Scientist: What surface does this nanobody cover on its target, an RpiR family transcriptional regulator from Staphylococcus?

The target sequence is: MVLDHLINENFEQLTENDLHIMSIIHQHIDEMTSMKIHDLSLLTHTSISTIHRLVKKLGFEGYSDFKFLFKNGKS

The starting binder is: EVQLVESGGGLVQPGGSLRLSCAASGYNFLLLDMGWYRQAPGKGREFVAAISPKGRTDYADSVKGRFTISRDNSKNTVYLQMNSLRAEDTAVYYCAAGDVGGTEPQYWGQGTQVTVSS

The two are predicted to dock like this:
Amino acid sequence: MVLDHLINENFEQLTENDLHIMSIIHQHIDEMTSMKIHDLSLLTHTSISTIHRLVKKLGFEGYSDFKFLFKNGKS
Amino acid sequence: EVQLVESGGGLVQPGGSLRLSCAASGYNFLLLDMGWYRQAPGKGREFVAAISPKGRTDYADSVKGRFTISRDNSKNTVYLQMNSLRAEDTAVYYCAAGDVGGTEPQYWGQGTQVTVSS
Repeated sequence: MVLDHLINENFEQLTENDLHIMSIIHQHIDEMTSMKIHDLSLLTHTSISTIHRLVKKLGFEGYSDFKFLFKNGKS
Repeated sequence: EVQLVESGGGLVQPGGSLRLSCAASGYNFLLLDMGWYRQAPGKGREFVAAISPKGRTDYADSVKGRFTISRDNSKNTVYLQMNSLRAEDTAVYYCAAGDVGGTEPQYWGQGTQVTVSS
């Protein structure tokens, strides 16, 4: 739900590769509280730099800040 | 669960046109690659067209220049405009979602019949 809001609100500036990453996050939402950026990088087949730029594009200071959205109660 | 519902199939004469529609639900449409496949009697299912969330398109050589895929993200709907139809375009047309044009689509509609005959 919150993730859908981020996608919808930022769609114009998200690239195809950004949407690929968001799709994988969407599929693994219950695992995100424990997902290290390196693990997400491997899972999405994208660089850590790319993930960092995506989360900054979404308005977060960094990946740790972004992960806060997924609240421990969602795991 | 992704649900795909096709419409717009029918009988048409050679050289005619049809527009197929596919309404998608049960997933964020902005994350879905969408497309169309078709299956003629006695043949395997073949790729027709794909469109990405941002509008990048791909077509089978056999339909390029005659068919146009488009999407309306506000209506969660993908379209296939089929012009200059030929007898060999006769098939059941299937809407597909997820990994369309890649290895294998994850989700399929029930299909809509297109018949091109004199």

Colleague: It covers a largely helical patch of hydrophobic, polar and acidic residues. Numbering each chain sequentially, without an antibody scheme, the binder's CDR1 loop lies against target Asp4, Ile7, Phe11, Ser23 and His26, while CDR2 reaches the stretch from target Phe11 to Leu19. All the structures and outcomes here come from computation, not experiment.

Scientist: In the opening round, does binder Gly98→Glu favour or disfavour binding?

Colleague: It favours predicted binding and becomes the baseline, the best design so far, on which the next substitution is made. Neither residue at this CDR3 position holds a steady contact with the target. The effect may be indirect, since binder Asp99 gains a hydrogen bond to target Gln27 and binder Val100 meets target Leu19, which binder Lys54 no longer touches.

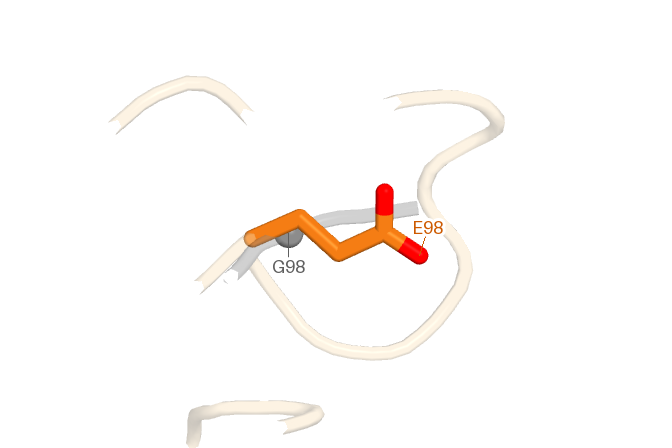
Binder Gly98→Glu, with no target residue near enough to draw; close-ups show the old side chain in gray, the new in orange and target residues in blue. Each close-up shows one of several predicted models, with close polar atoms joined by dashes; the description keeps to bonds found in a majority of the models.

Scientist: Is binder Leu31→Phe better, worse or the same as the baseline?

Colleague: Far worse in the prediction, so leucine stays. Phenylalanine keeps leucine's contacts with target Ile7, Ser23 and His26 and adds Met22. However, binder Leu30 loses target Asn8 and binder Pro53 loses target Phe11, suggesting that the bulky ring unseats its neighbours.

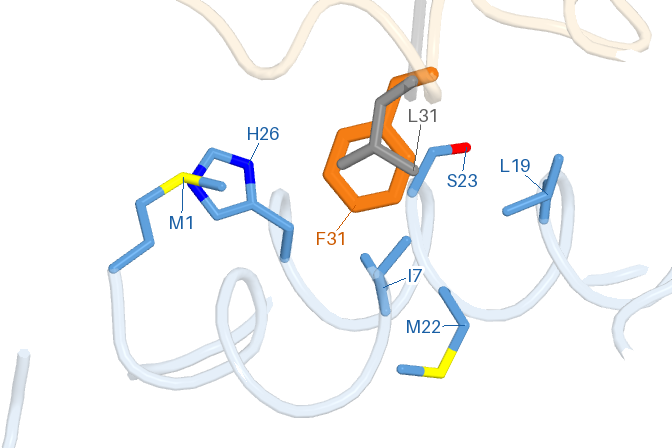
Binder Leu31→Phe among target Ile7, Met22, Ser23 and His26.

Scientist: Does binder Asp99→Val improve on the baseline?

Colleague: Yes, predicted binding improves, and valine is carried forward. The hydrogen bond to target Gln27 gives way to glancing contact with Ser23 and Gln27, while binder Lys54 regains target Leu19. Shedding a charge that is costly to shield from water may be worth more than that bond.

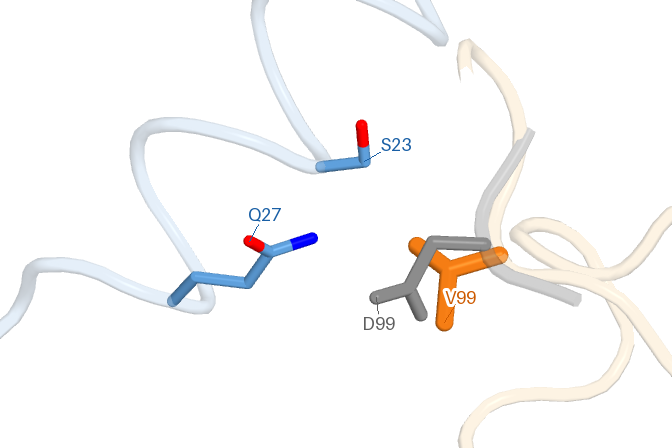
Binder Asp99→Val beside target Ser23 and Gln27.

Scientist: Does Asn28→Val make the binder stick better?

Colleague: No, modelled binding is worse, so asparagine remains. Its amide hydrogen-bonds to target Asp4 and Asn8, whereas valine can only rest against Asp4. Binder Leu31 gains target Met22, but binder Lys54 loses its bond to the target's Glu12 backbone. These polar neighbours of position 28 seem to want a polar partner.

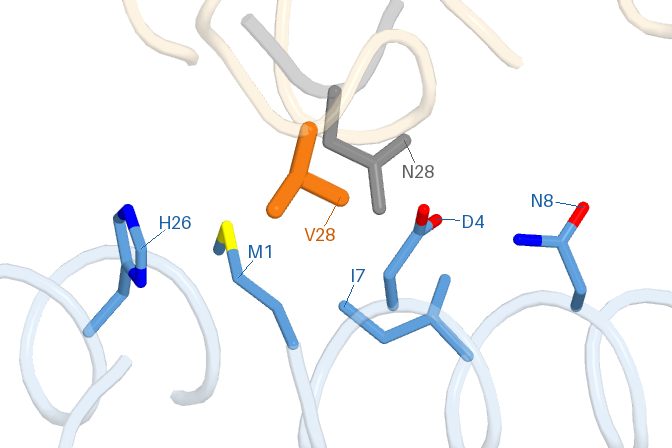
Binder Asn28→Val near target Asp4, Ile7 and Asn8.

Scientist: What's the likely effect of binder Leu31→Gly?

Colleague: A large predicted loss, and the baseline stands. The variant cannot be placed reliably on the target, so its contacts are unknown. Glycine has no side chain and presumably leaves a gap between target Ile7, Ser23 and His26.

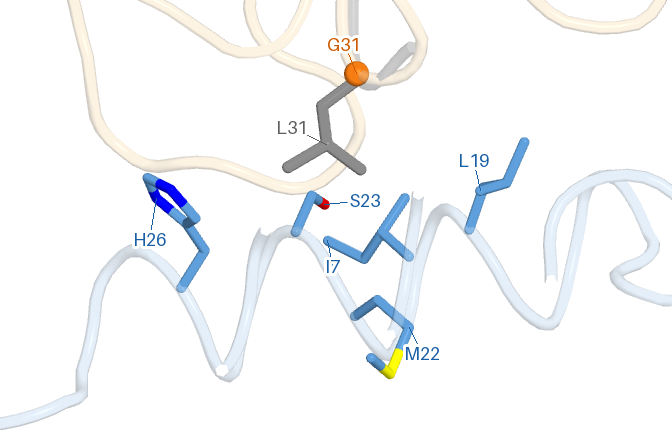
Binder Leu31→Gly laid onto the earlier pose, with target Ile7, Ser23 and His26.

Scientist: Does binder Leu31→Met favour or disfavour binding?

Colleague: It disfavours computed binding and is set aside. Methionine keeps target Ile7 and Ser23 and reaches Leu19 and Met22, but gives up His26, while binder Lys54 loses target Leu19. The longer, flexible chain may match this space less well than branched leucine.

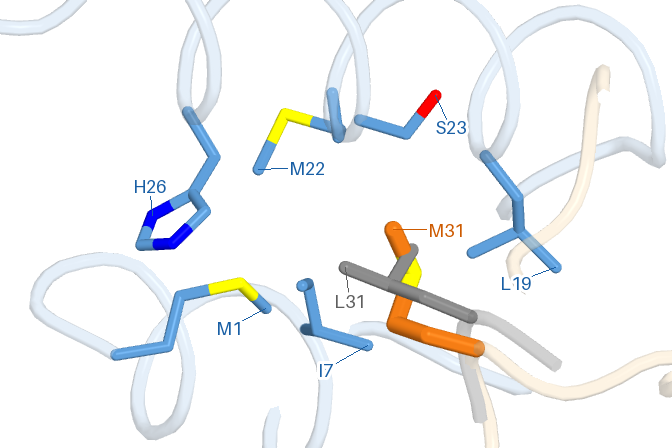
Binder Leu31→Met among target Ile7, Leu19, Met22, Ser23 and His26.

Scientist: How does binder Lys54→His compare with the baseline?

Colleague: It is predicted to be worse, so lysine stays. Lysine hydrogen-bonds to the backbone of target Phe11, Glu12 and Leu14, lies along Phe11, Glu16 and Leu19, and bonds to Glu16 through its own backbone. Histidine retains only the Phe11 packing and the Leu14 bond, probably because its ring lacks lysine's reach and steady positive charge.

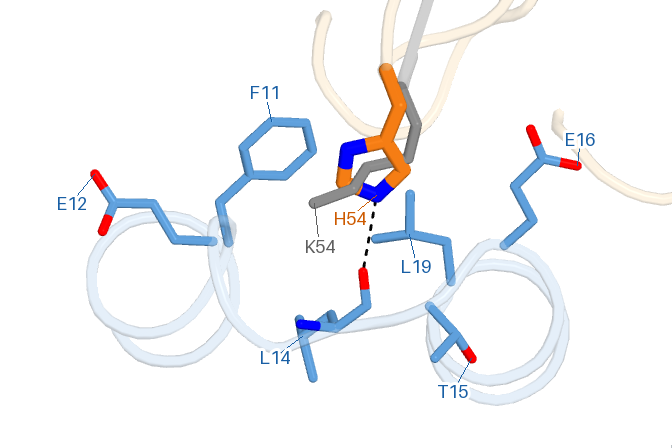
Binder Lys54→His with target Phe11, Glu12, Leu14 and Glu16.

Scientist: Does binding improve with binder Lys54→Val and Val99→Gln together?

Colleague: No, predicted binding declines sharply, and neither is kept. Binder Val54 touches only target Glu16, with none of lysine's hydrogen bonds. Binder Gln99 turns a light touch on target Gln27 into packing and a hydrogen bond. Losing lysine's network is a plausible cause, but this round cannot separate the substitutions.

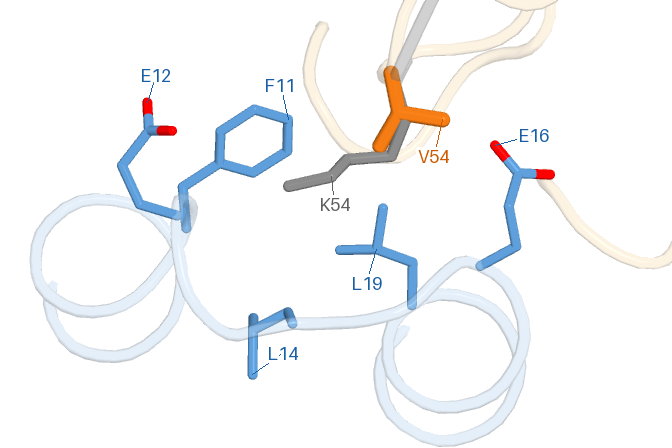
Binder Lys54→Val with target Phe11, Leu14, Glu16 and Leu19.

Scientist: Do Tyr27→Asn and Asn28→His together make the binder stick better?

Colleague: No, modelled binding is much worse, and both are dropped. Binder Tyr27 rests against target His26, whereas its replacement only grazes target Asp4. Binder His28 still bonds to target Asp4 and reaches His26, but lacks the Asn8 bond. Binder Leu31 also trades target His26 for Met22, and binder Lys54 loses its bond to the target's Glu12 backbone. Either substitution, or both, could be responsible.

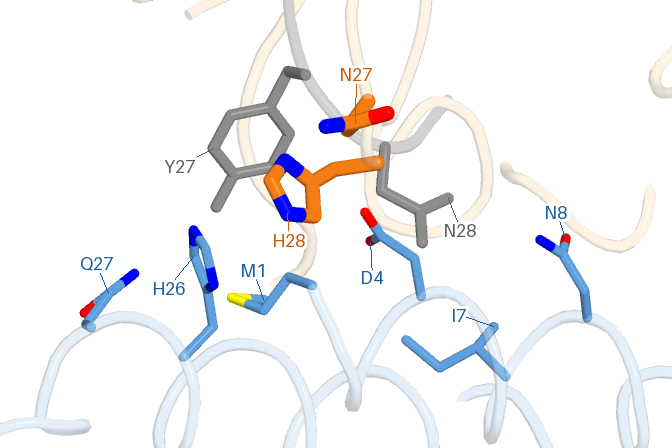
Binder Tyr27→Asn and Asn28→His near target Asp4, Asn8 and His26.

Scientist: What should we expect from binder Gly101→Leu?

Colleague: A loss in predicted binding, so glycine remains. Glycine brushes target His20, while leucine finds no lasting partner, and the backbone of binder Val100 loses its hydrogen bond to target Ser23. Glycine may permit a loop shape that supports this bond.

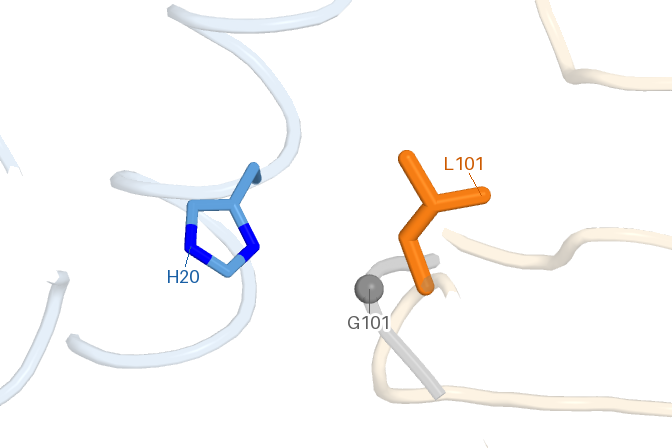
Binder Gly101→Leu beside target His20.

Scientist: Is binder Gly102→Ser favourable or unfavourable?

Colleague: Favourable in the prediction, and it joins the baseline. Neither residue engages the target steadily, but binder Val100 gains contact with target His20. Serine might settle the loop, though its own contacts offer no explanation.

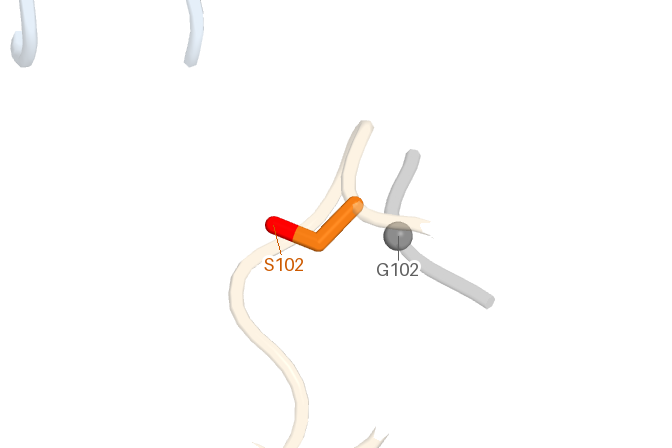
Binder Gly102→Ser, with no target residue close enough to show.

Scientist: Is binder Lys54→Arg better, worse or the same?

Colleague: About the same in computed binding, so the baseline keeps lysine. Arginine preserves the contacts except for the bond to the target's Glu12 backbone. That suggests a long, positive hydrogen-bond donor is what suits this spot.

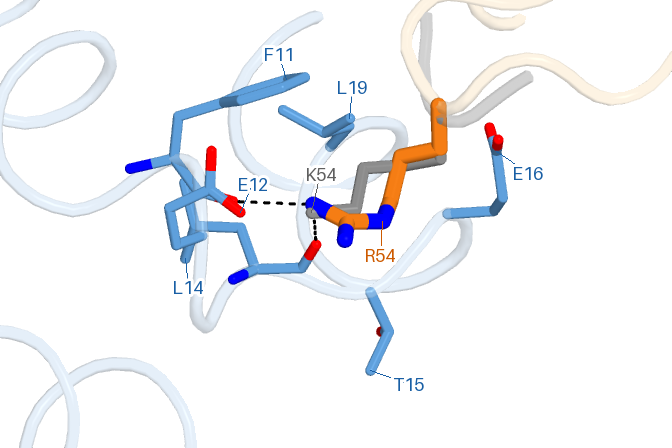
Binder Lys54→Arg with target Phe11, Glu12, Leu14 and Glu16.

Scientist: Does binder Leu31→Ala improve on the baseline?

Colleague: No, predicted binding falls steeply, and leucine is retained. No dependable bound arrangement emerges. A methyl group is probably too small to span target Ile7, Ser23 and His26 as leucine does.

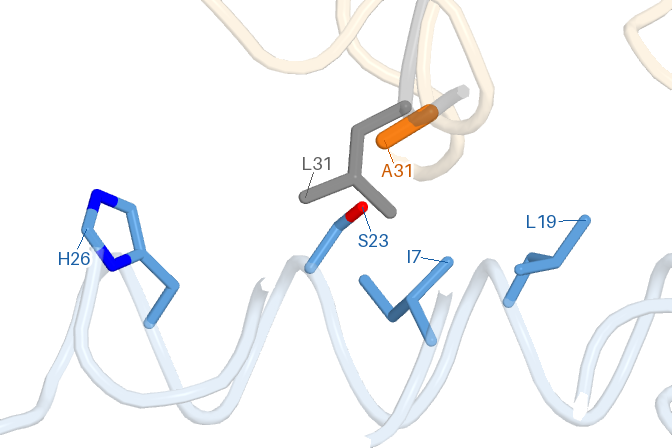
Binder Leu31→Ala with target Ile7, Leu19, Ser23 and His26.

Scientist: Does the binder hold on better with Asp33→Asn and Val100→Ile?

Colleague: Yes, modelled binding improves, and both are carried forward. Isoleucine keeps valine's contacts with target His20 and Ser23, adds Leu19, and bonds through its backbone to Gln27 as well as Ser23. Binder Val99 settles against target Gln27, though the backbone of binder Lys54 loses its bond to target Glu16.

Binder position 33 has no steady contact before or after. Its aspartate does lie near target Glu16 in the starting design, so neutral asparagine might ease repulsion. Neither substitution can be credited alone.

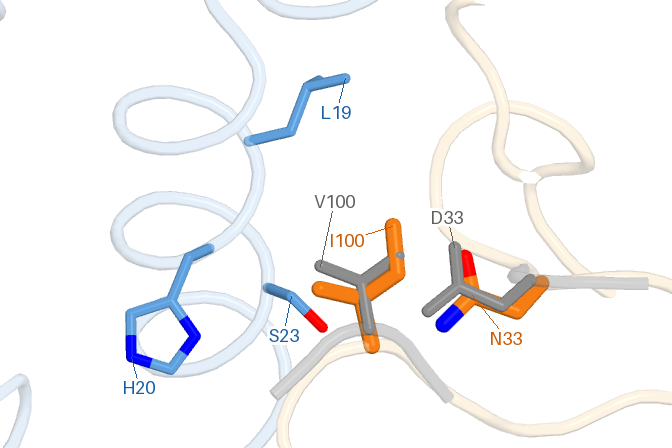
Binder Val100→Ile and Asp33→Asn, with target Leu19, His20 and Ser23.

Scientist: What's the likely effect of binder Ser52→Asp with Ile100→Ala?

Colleague: A large loss in predicted binding, so the baseline is unchanged. Serine's hydrogen bond to target Glu16 is replaced by a close pairing of negative charges. Alanine loses isoleucine's packing against target Leu19, His20 and Ser23, keeping only the backbone bond to Ser23. Binder Lys54 and Val99 also lose their packing with target Glu16 and Gln27, respectively. Repulsion and lost packing may both contribute, in unknown shares.

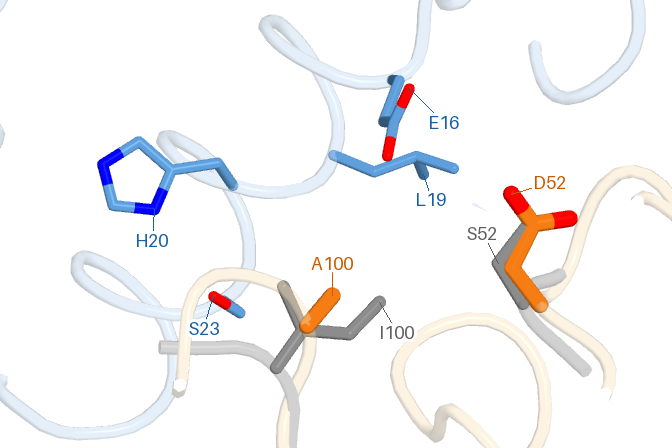
Binder Ile100→Ala and Ser52→Asp, with target Glu16, Leu19, His20 and Ser23.

Scientist: Does binder Leu31→Gln favour or disfavour binding?

Colleague: It strongly disfavours predicted binding and is not kept. The variant's position on the target is too uncertain to read contacts from. Glutamine is close to leucine in size, so its polar amide may simply be a poor match for the surface around target Ile7.

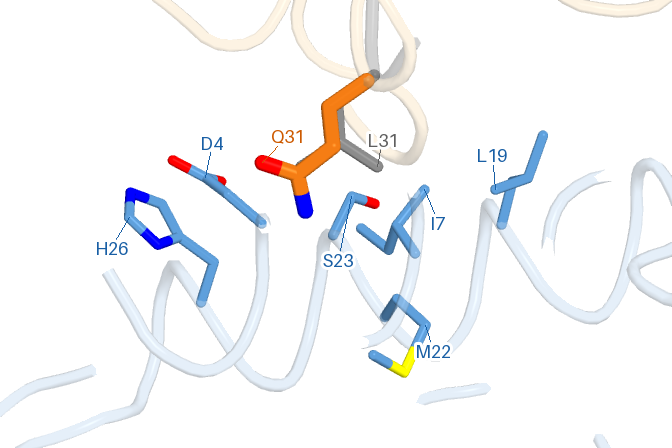
Binder Leu31→Gln with target Ile7, Met22, Ser23 and His26.

Scientist: Which design is best overall?

Colleague: The binder carrying Asp33→Asn, Gly98→Glu, Asp99→Val, Val100→Ile and Gly102→Ser. It is predicted to bind far better than the start, with a confidently modelled interface.

Its sequence is: EVQLVESGGGLVQPGGSLRLSCAASGYNFLLLNMGWYRQAPGKGREFVAAISPKGRTDYADSVKGRFTISRDNSKNTVYLQMNSLRAEDTAVYYCAAEVIGSTEPQYWGQGTQVTVSS

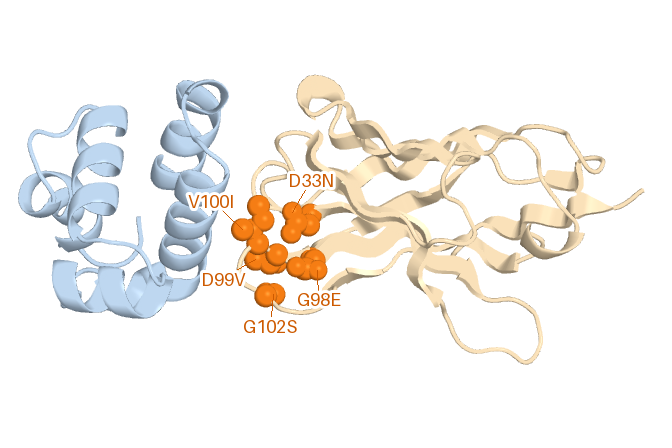
The whole final complex, with the target pale blue, the binder pale orange and side chains that differ from the start as orange spheres.

Scientist: What does this target want from a binder?

Colleague: In CDR1, the predictions favour a branched, medium-sized hydrophobic residue at position 31, against target Ile7, Ser23 and His26. Leucine outperforms methionine, and is far ahead of the tiny, aromatic and polar alternatives tried. Around it, binder Tyr27 meets target His26, binder Leu30 covers target Ile7, Asn8 and Phe11, and binder Asn28 offers an amide to target Asp4 and Asn8.

In CDR2, they favour lysine or arginine at position 54 to reach the target's backbone around Phe11 and Leu14. Target Glu16 takes a hydrogen bond from binder Ser52 and a salt bridge from binder Arg56, so negative charge nearby is probably best avoided.

In CDR3, they favour valine over aspartate at position 99, and the best design has hydrophobic Ile100 across target Leu19, His20 and Ser23, although that position only ever changes alongside another. Glycine is preferred to bulky leucine at 101. Binder Glu98 and Ser102 also help without steady contacts of their own, perhaps by shaping the loop that presents their neighbours to the target.